Substitutions in a nanobody against a YdhG-like domain-containing protein

The target was a YdhG-like domain-containing protein from Actinomycetes.

Target sequence: MAQNPTVEEFLATLDHPRADDVRRLRAAIMASNADLTEHVKWKAPSFCARGVDRVTFRLFPEDHLQLVFHRGAKPQETAGFAFGDDTGLLRWADTDRAVLTLGDSADVAAKQDAIVALVERWVRV

Starting nanobody, numbered sequentially rather than by an antibody scheme: QLQLVESGGGLVQAGGSMRLSCAASRNVASYIMGWHRQAPGKQRELVAKIFYDYTFYADSVKGRFTISRDNTKNTVYLQMNSLKVEDTAVYYCAATSPSTKETYWGQGTQVTVSS

The two are predicted to dock like this:
């Protein structure tokens, strides 16, 4: 049996300056997307579609609050891959990998709806 | 095993109000709770969801319906105001696990809005 905590267990003991913002974003993302499941990966909550990690928190170093948008395992269809980000929130690290960085709690609140919409579109591609 | 029991449905005049309750047989604080409805001849549709401090409402009910929960009673509520004839449906409570997406359903409660 795996020794990883559940996301619920992880969040219950999370000692991080941004822990409340993590809880808020997790709740919005999970409630909005019927096809996502969640688990802990690399000391952070990760949201999975069809068994593949697609959006993962990055919480370290201390004070970091980022969402990594990715396609899990090795990209198999990078030729012709495109994703339209009409929000401008994503900073692309690769053809199919992007990072969304969040500031303080006011920034999280202001961007929450856009983030939920991005995730819903992202996990379909 | 998680069981959900809806109550509070019945007959109400258009413009009226009604409050539905969904009692869970065990702790549901960590579940995504929701209300769905199915009108005669239509598919079941989402009405509202609640998960921790997050709520969502279908466009057709925004501003009129409010979902809430009391975790000390393992109960979820749907306050329905300014009811319309098109709100007539069987209303179902649902609980979804965020880890597995397994969903448990209640048996439903009938809401009938007369003009």
């Amino acid at each position: 049996m795996a020794q990883n905590p559940t996301v619920e267990e992880f969040l219950a003991t999370l000692d991080h300056p941004r822990a409340d913002d993590v809880r808020r974003l997790r709740a919005a993302i999970m409630a909005s997307n019927a096809d996502l499941t969640e688990h802990v990966k690399w000391k952070a909550p990760s949201f999975c579609a069809r068994g593949v990690d697609r959006v993962t928190f990055r919480l370290f170093p201390e004070d970091h609050l980022q969402l990594v948008f990715h396609r899990g395992a090795k990209p198999q269809e990078t030729a012709g891959f495109a994703f339209g980000d009409d929000t401008g929130l994503l900073r692309w690290a690769d053809t199919d990998r992007a990072v969304l960085t969040l500031g303080d709690s006011a920034d999280v609140a202001a961007k929450q709806d856009a983030i939920v919409a991005l995730v819903e579109r992202w996990v379909r591609v | 095993q998680l069981q959900l029991v809806e109550s509070g449905g019945g007959l109400v005049q258009a413009g009226g109000s009604m409050r539905l309750s969904c009692a869970a047989s065990r702790n549901v604080a960590s579940y995504i709770m929701g209300w769905h409805r199915q009108a005669p001849g239509k598919q079941r549709e989402l009405v509202a969801k609640i998960f921790y401090d997050y709520t969502f409402y279908a466009d057709s009910v925004k501003g009129r319906f409010t979902i809430s929960r009391d975790n000390t009673k393992n109960t979820v509520y749907l306050q329905m105001n300014s009811l319309k004839v098109e709100d007539t449906a069987v209303y179902y409570c649902a609980a979804t696990s965020p880890s597995t997406k397994e969903t448990y359903w209640g048996q439903g409660t009938q809401v009938t809005v007369s003009s």

All structures and binding effects described here came from prediction, not from measurement.

1. The first candidate carried V28I/F51Y. Binder V28, in CDR1, had no steady contact with the target, while F51, in CDR2, lay against the target's helical residues R26, A27, M30 and A31. With both substitutions made, recognition was predicted to improve, and the candidate became the running best. I28 also lacked a steady partner, but Y51 hydrogen-bonded to target R26 while giving up M30. Binder K101 gained a hydrogen bond to the backbone of target A34, and binder P98 lost its backbone bond to target E38. The new hydroxyl was a plausible source of the gain, although this comparison did not separate the substitutions.

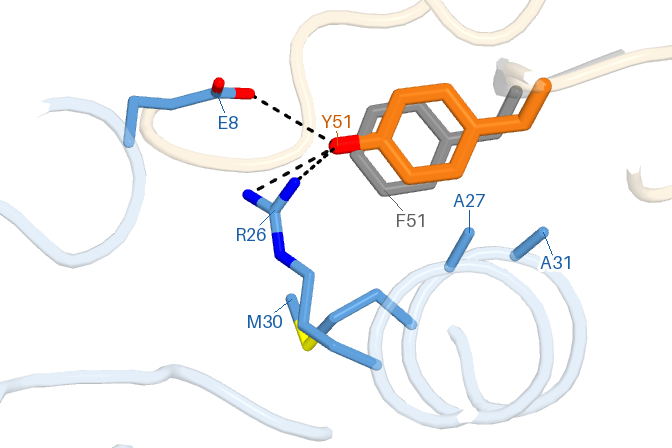
F51Y is shown near target R26, A27, M30 and A31, with the old side chain gray, the new one orange and target residues blue. Dashes in these pictures mark polar contacts in a single prediction; the description keeps to bonds found in a majority of the models.

2. In S30N/Y54F, binder S30 had only grazed target E8, whereas Y54 had covered target A27, A28 and A31 and hydrogen-bonded to S32. Built from the running best, this variant was predicted to be by far the weaker binder and was set aside. It could not be placed reliably on the target. Loss of the tyrosine hydroxyl may have mattered, but so may the larger side chain at position 30.

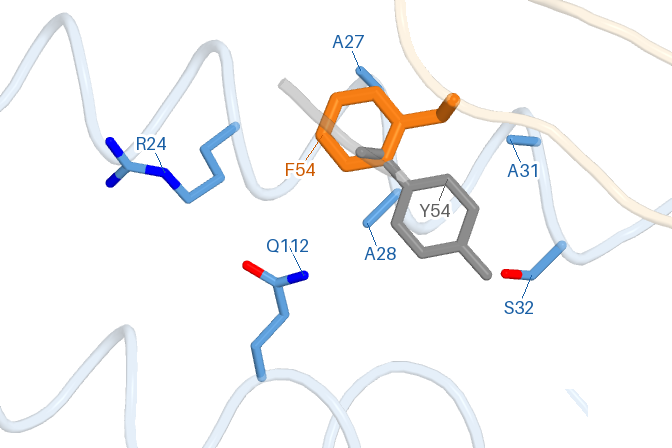
Y54F is shown with target A27, A28, A31 and S32.

3. I32F/K49I changed two binder residues that met target A31, I32 by packing and K49 by a hydrogen bond to its backbone. When the pair was applied, binding was expected to weaken greatly, and the running best stood. No dependable binding geometry emerged. An isoleucine side chain cannot donate a hydrogen bond, and phenylalanine may have crowded the helix.

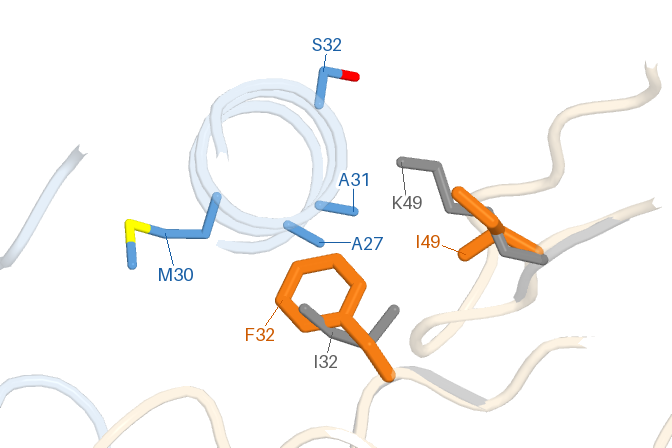
I32F/K49I is laid onto the earlier pose beside target M30, A31 and S32.

4. K49L/Y52R replaced the same lysine along with binder Y52, which had hydrogen-bonded to target E8 and rested on A27. Predicted recognition deteriorated sharply, and neither substitution was kept. Arginine might in principle pair with E8, but the modelled complex was too uncertain to show it. The loss of either the lysine's amine or the tyrosine could have been responsible.

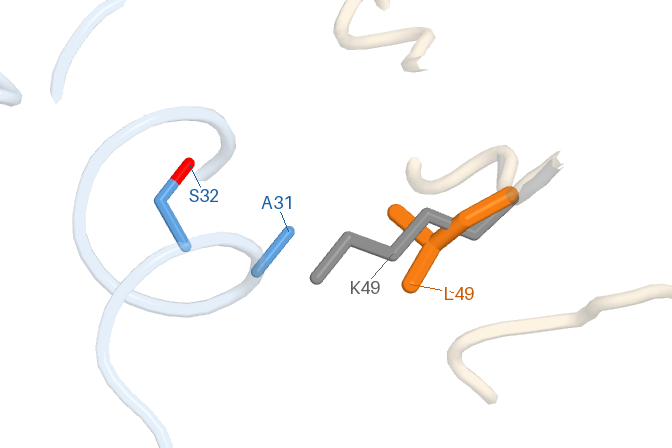
K49L is overlaid on the earlier pose near target A31 and S32.

5. Y51F alone removed the hydroxyl that had bonded to target R26 from a ring lying over R26, A27 and A31. The variant was computed to be the weaker binder, so Y51 stayed. Phenylalanine packed against the same residues and regained target M30, but the R26 bond disappeared, as did that between binder K101 and target A34. Since I28 was retained, the comparison isolated an advantage for tyrosine in this background, probably through hydrogen bonding.

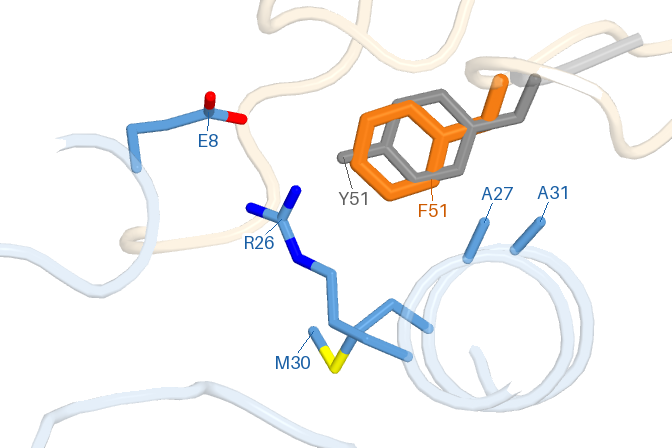
Y51F is shown against target R26, A27, M30 and A31.

6. I32M/P98Y altered binder I32, which sat against target A31, and P98 in CDR3, which brushed target M30. With these applied, modelled binding weakened severely, and the candidate was dropped. There was no trustworthy pose to inspect. Exchanging proline for a large aromatic residue may have reshaped the loop, or flexible methionine may have fitted less well than branched isoleucine.

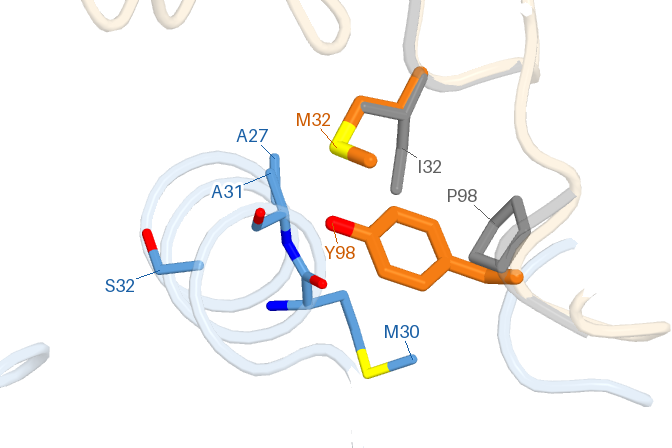
I32M/P98Y is laid onto the earlier pose with target A27, M30, A31 and S32.

7. K101Y replaced a CDR3 lysine that had hydrogen-bonded to the backbone of target A34 and L36. Recognition was predicted to deteriorate greatly, leaving the running best unchanged. The variant found no convincing position on the target. A bulky, rigid ring probably suited the space beside this target loop poorly, though no modelled contacts were available to confirm it.

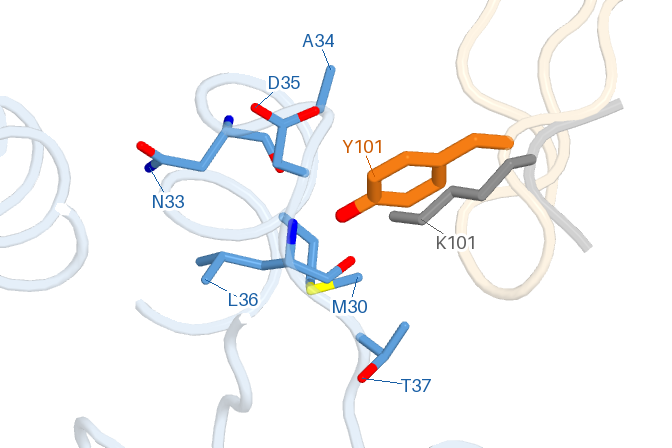
K101Y is superposed on the earlier pose near target A34, D35, L36 and T37.

8. In I32L/Y54N, both original binder residues had touched target A31, and Y54 had also reached A27, A28 and S32. This variant was much the weaker binder in the prediction and was not carried forward. Its placement remained unresolved. Small, polar asparagine would cover the alanine patch less well than a ring, although the altered branching at position 32 could also have contributed.

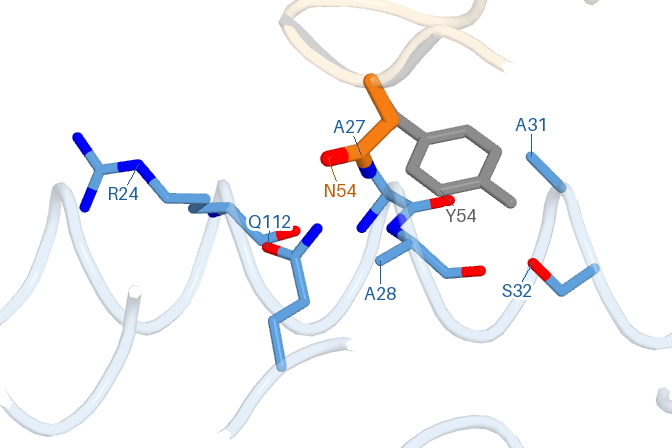
Y54N is laid onto the earlier pose beside target A27, A28, A31 and S32.

9. I32M/Y52M put methionine in place of binder I32, a neighbor of target A31, and Y52, the partner of target E8 and A27. When both were applied, binding was expected to weaken steeply, and the running best was retained. No arrangement of the complex was credible. Methionine could not have reproduced the hydroxyl's bond to E8, but that substitution's share of the loss was unknown.

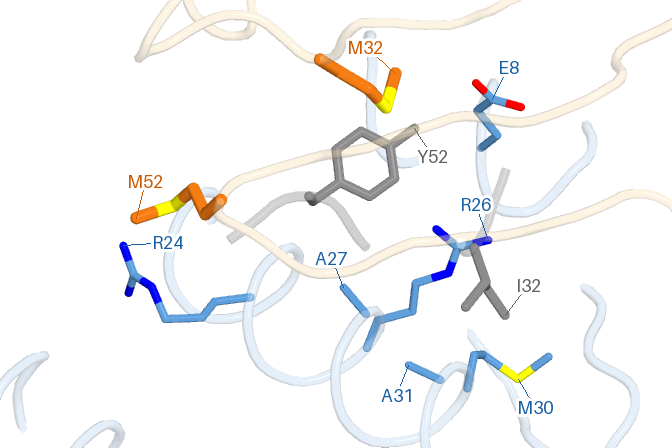
I32M/Y52M is shown with target E8, A27, M30 and A31.

10. S30N/T100S involved binder S30, in marginal contact with target E8, and T100, which had no lasting target contact. Computed recognition deteriorated badly, and the pair was discarded. The binder had no well-defined pose, and the earlier contacts did not explain why. S30N had also been present in candidate 2, which cast suspicion on it without isolating it.

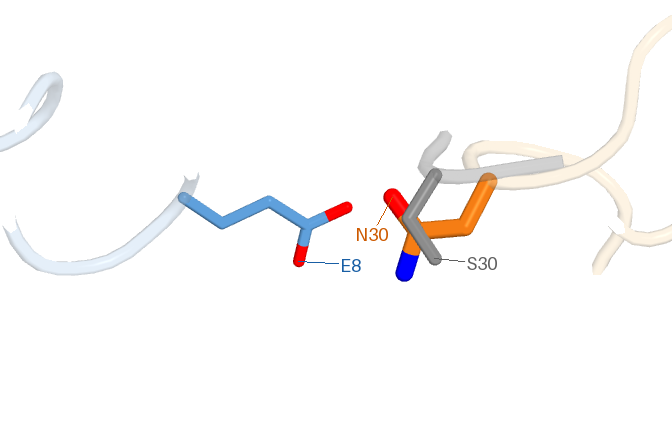
S30N is shown next to target E8.

11. Y51A removed the binder ring that had spanned target R26, A27 and A31, together with its hydrogen bond to R26. The variant was predicted to be neither clearly stronger nor weaker, and the running best kept its place. A51 touched only target A27. Binder Y52 and D53 now packed against target R24, and binder P98 against M30, while the hydrogen bonds to target E8 and S32 lapsed. The new packing may have offset these losses, suggesting an interface able to settle around a small residue.

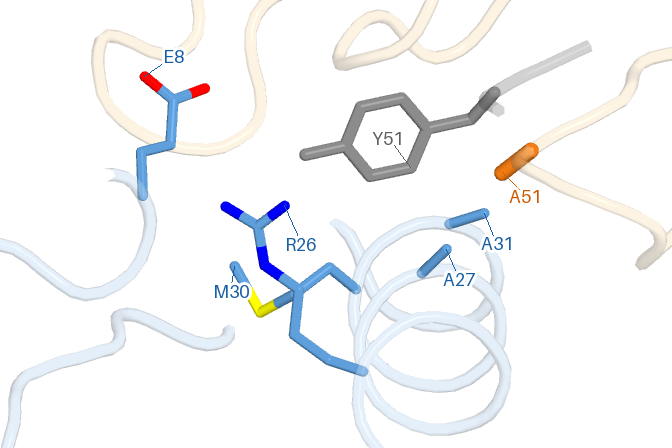
Y51A is shown facing target R26, A27, M30 and A31.

12. S99Q/K101G changed CDR3, where binder S99 had lacked a steady partner and K101 had bonded to the backbone of target A34 and L36. When the pair was applied, predicted binding strengthened, and this candidate became the running best. The pose shifted, with Q99 lightly touching target T6, T37 and E38, and G101 skimming T37. Binder K49 moved its backbone hydrogen bond from target A31 to S32 and packed against both, while binder I32 and Y54 left A31. The faint new CDR3 contacts suggested that the benefit came from reseating the binder. Glycine may have left room that tyrosine had not, but neither substitution was tested alone.

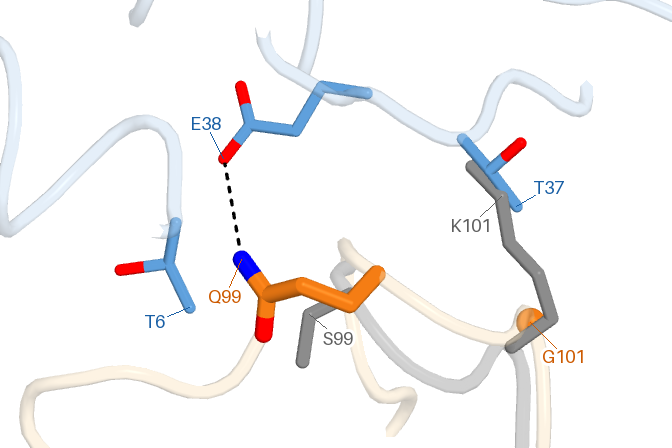
S99Q/K101G is shown near target T6, T37 and E38, with the old binder laid onto the new pose.

13. In Y52M/F56V, binder Y52 had bonded to target E8 and leaned on A27, while F56 had lain against target N33. With these substitutions made, recognition was expected to deteriorate, and they were not kept. M52 retained A27 without the E8 bond, and V56 met target A31 and S32 instead of N33. Binder K49 returned to the backbone of target A31, and binder Y51 gained a hydrogen bond to target E38. These adjustments apparently did not make up for the aromatic side chains.

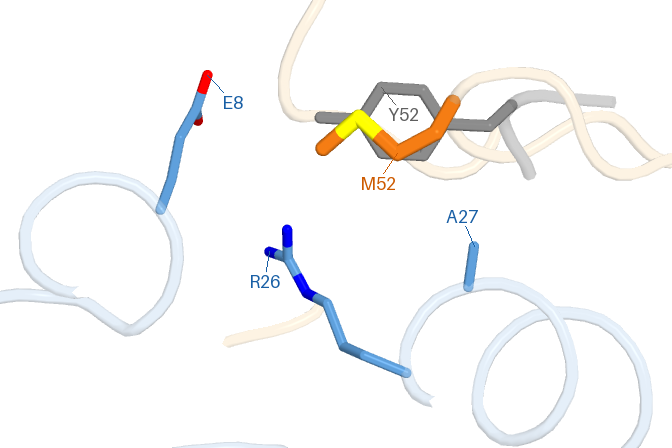
Y52M is shown with target E8, R26 and A27.

14. Y51F was next made in the shifted pose, where binder Y51 had hydrogen-bonded to target R26 and covered R26, A27, M30 and A31. This variant was the stronger binder by prediction and became the running best. F51 kept all of that packing and lost only the hydrogen bond, so the contacts did not explain the reversal from candidate 5. Perhaps burying the hydroxyl now cost more than its bond returned. The value of the substitution evidently depended on the rest of the binder.

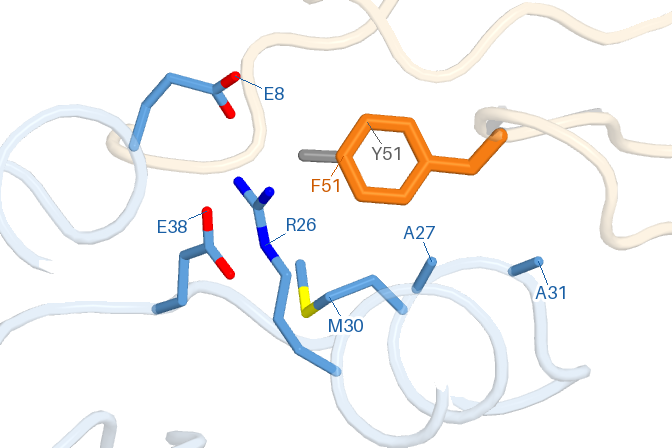
Y51F is shown among target R26, A27, M30, A31 and E38.

15. F51N exchanged the binder ring lying across target R26, A27, M30 and A31 for a short amide. Once it was applied, computed binding weakened drastically, and F51 was retained. The complex could not be modelled with confidence. Asparagine probably brought unsatisfied polar groups to a largely nonpolar patch. Size alone was a less complete explanation, since alanine had been tolerated, albeit before the pose shifted.

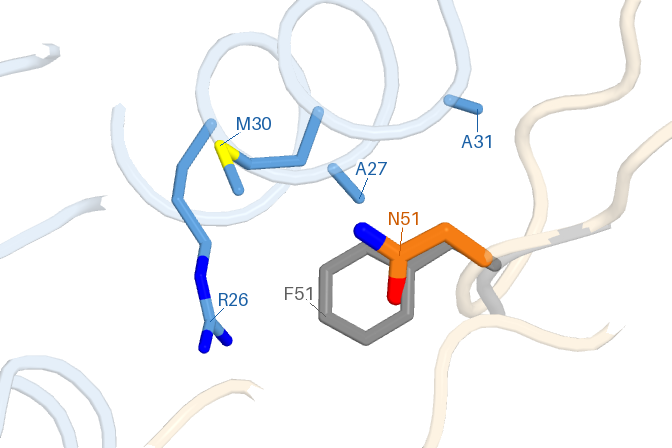
F51N is overlaid on the earlier pose against target R26, A27, M30 and A31.

16. K49I/Y52Q replaced binder K49, now bonded to the backbone of target S32, and Y52, still engaged with target E8 and A27. Recognition was predicted to fall sharply, and the running best stood. No reliable pose was found, as with every candidate that had made position 49 aliphatic. The pattern suggested a need for the lysine's amine, although a second substitution had been present each time.

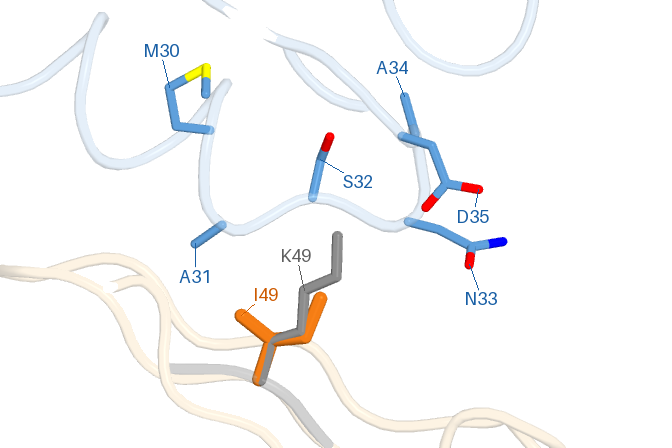
K49I is laid onto the earlier pose near target A31, S32 and N33.

17. Y52D changed only the binder tyrosine that had bonded to target E8 and packed against A27. The variant was modelled as a far weaker binder and was set aside. D52 scarcely reached A27 and made no bond to E8, and binder F56 lost target N33. A short carboxylate probably both sacrificed the ring's packing and placed a repelling charge near the glutamate.

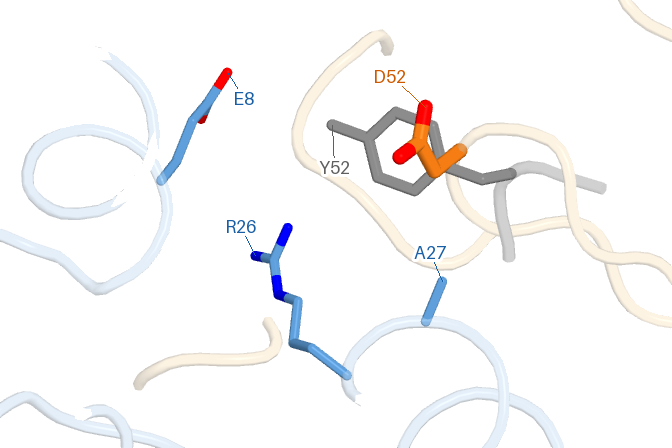
Y52D is shown beside target E8, R26 and A27.

18. In Y54V/F56S, binder Y54 had stretched across target R24, A27, A28 and Q112, and F56 had rested on target N33. When the pair was applied, binding was expected to weaken greatly, and neither substitution was adopted. V54 contacted target A27, A28 and A31, while S56 hydrogen-bonded to the A31 backbone. The smaller side chains no longer reached R24, Q112 or N33, and the new bond seemed insufficient to replace that coverage.

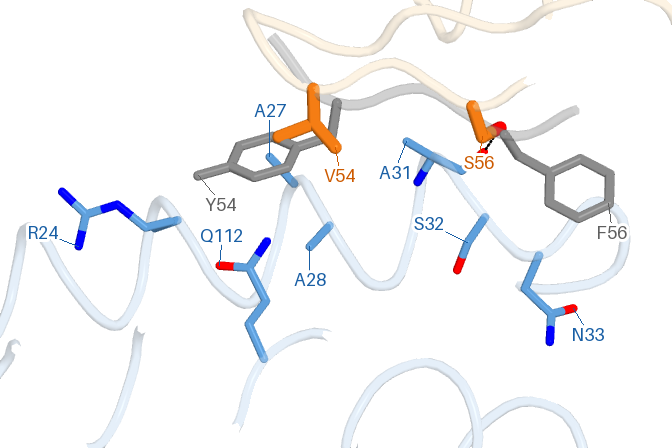
Y54V/F56S is shown with target R24, A27, A28, A31, N33 and Q112.

19. F51Y/F56Y added hydroxyls to binder F51, which lay over target R26, A27, M30 and A31, and F56, which lay against target N33. Predicted recognition deteriorated severely, and the running best was kept. Both tyrosines preserved their packing and formed hydrogen bonds, Y51 to R26 and Y56 to N33, but binder I32 lost target M30 and binder Y54 lost target Q112. Accommodating the hydroxyls may have disturbed the surrounding fit. Candidate 14 had already favored F51 in this background, while the separate effect of F56Y was not tested.

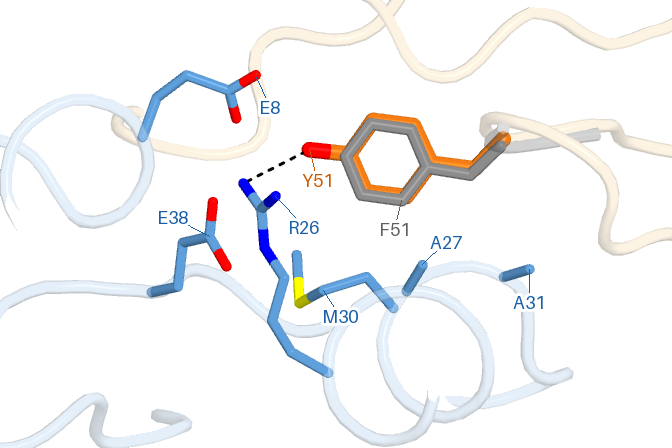
F51Y is shown near target R26, A27, M30, A31 and E38.

The best design overall was candidate 14, which differed from the start by V28I/S99Q/K101G, position 51 having returned to phenylalanine. It was predicted to bind far better than the starting nanobody, with moderate confidence in its modelled interface.

Final sequence: QLQLVESGGGLVQAGGSMRLSCAASRNIASYIMGWHRQAPGKQRELVAKIFYDYTFYADSVKGRFTISRDNTKNTVYLQMNSLKVEDTAVYYCAATSPQTGETYWGQGTQVTVSS

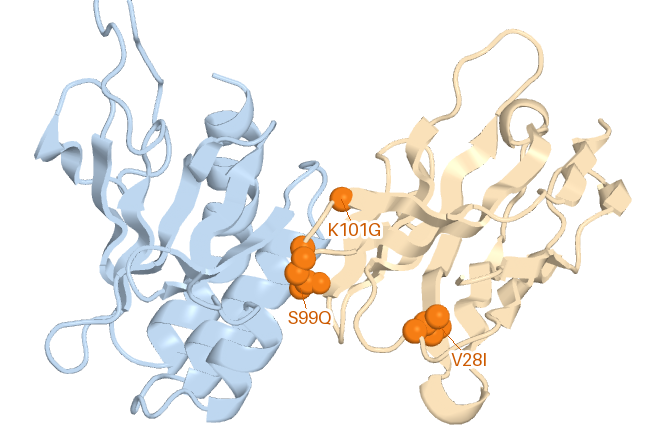
The final complex is shown with the target pale blue, the binder pale orange and the side chains that differ from the start as orange spheres.

The predictions favored an aromatic CDR2 spread over the target's alanine-rich helix and the adjoining loop. Binder F51 covered target R26, A27, M30 and A31, binder Y54 spanned target R24, A27, A28 and Q112, and binder F56 met target N33. From CDR1, I32 added nonpolar packing against target M30. Hydrogen-bond donors were favored at binder position 52, where tyrosine engaged target E8, and position 49, where lysine reached the backbone of target S32. In CDR3, the preferred combination was P98, bonded backbone to backbone with target E38, Q99 against target T6, and glycine at 101. The support for I32, K49, Y54, F56, P98, Q99 and G101 came from paired substitutions, and I28 had no demonstrated role.

The predictions disfavored aspartate at binder position 52, asparagine at 51 and, in the earlier pose, tyrosine at 101. They also went against pairs that made position 49 aliphatic, replaced I32, introduced N30 or removed the rings at 54 or 56. Extra hydrogen bonds were no assurance of stronger predicted binding: in the final pose, phenylalanines at 51 and 56 were preferred to a pair of tyrosines, even though both hydroxyls found partners.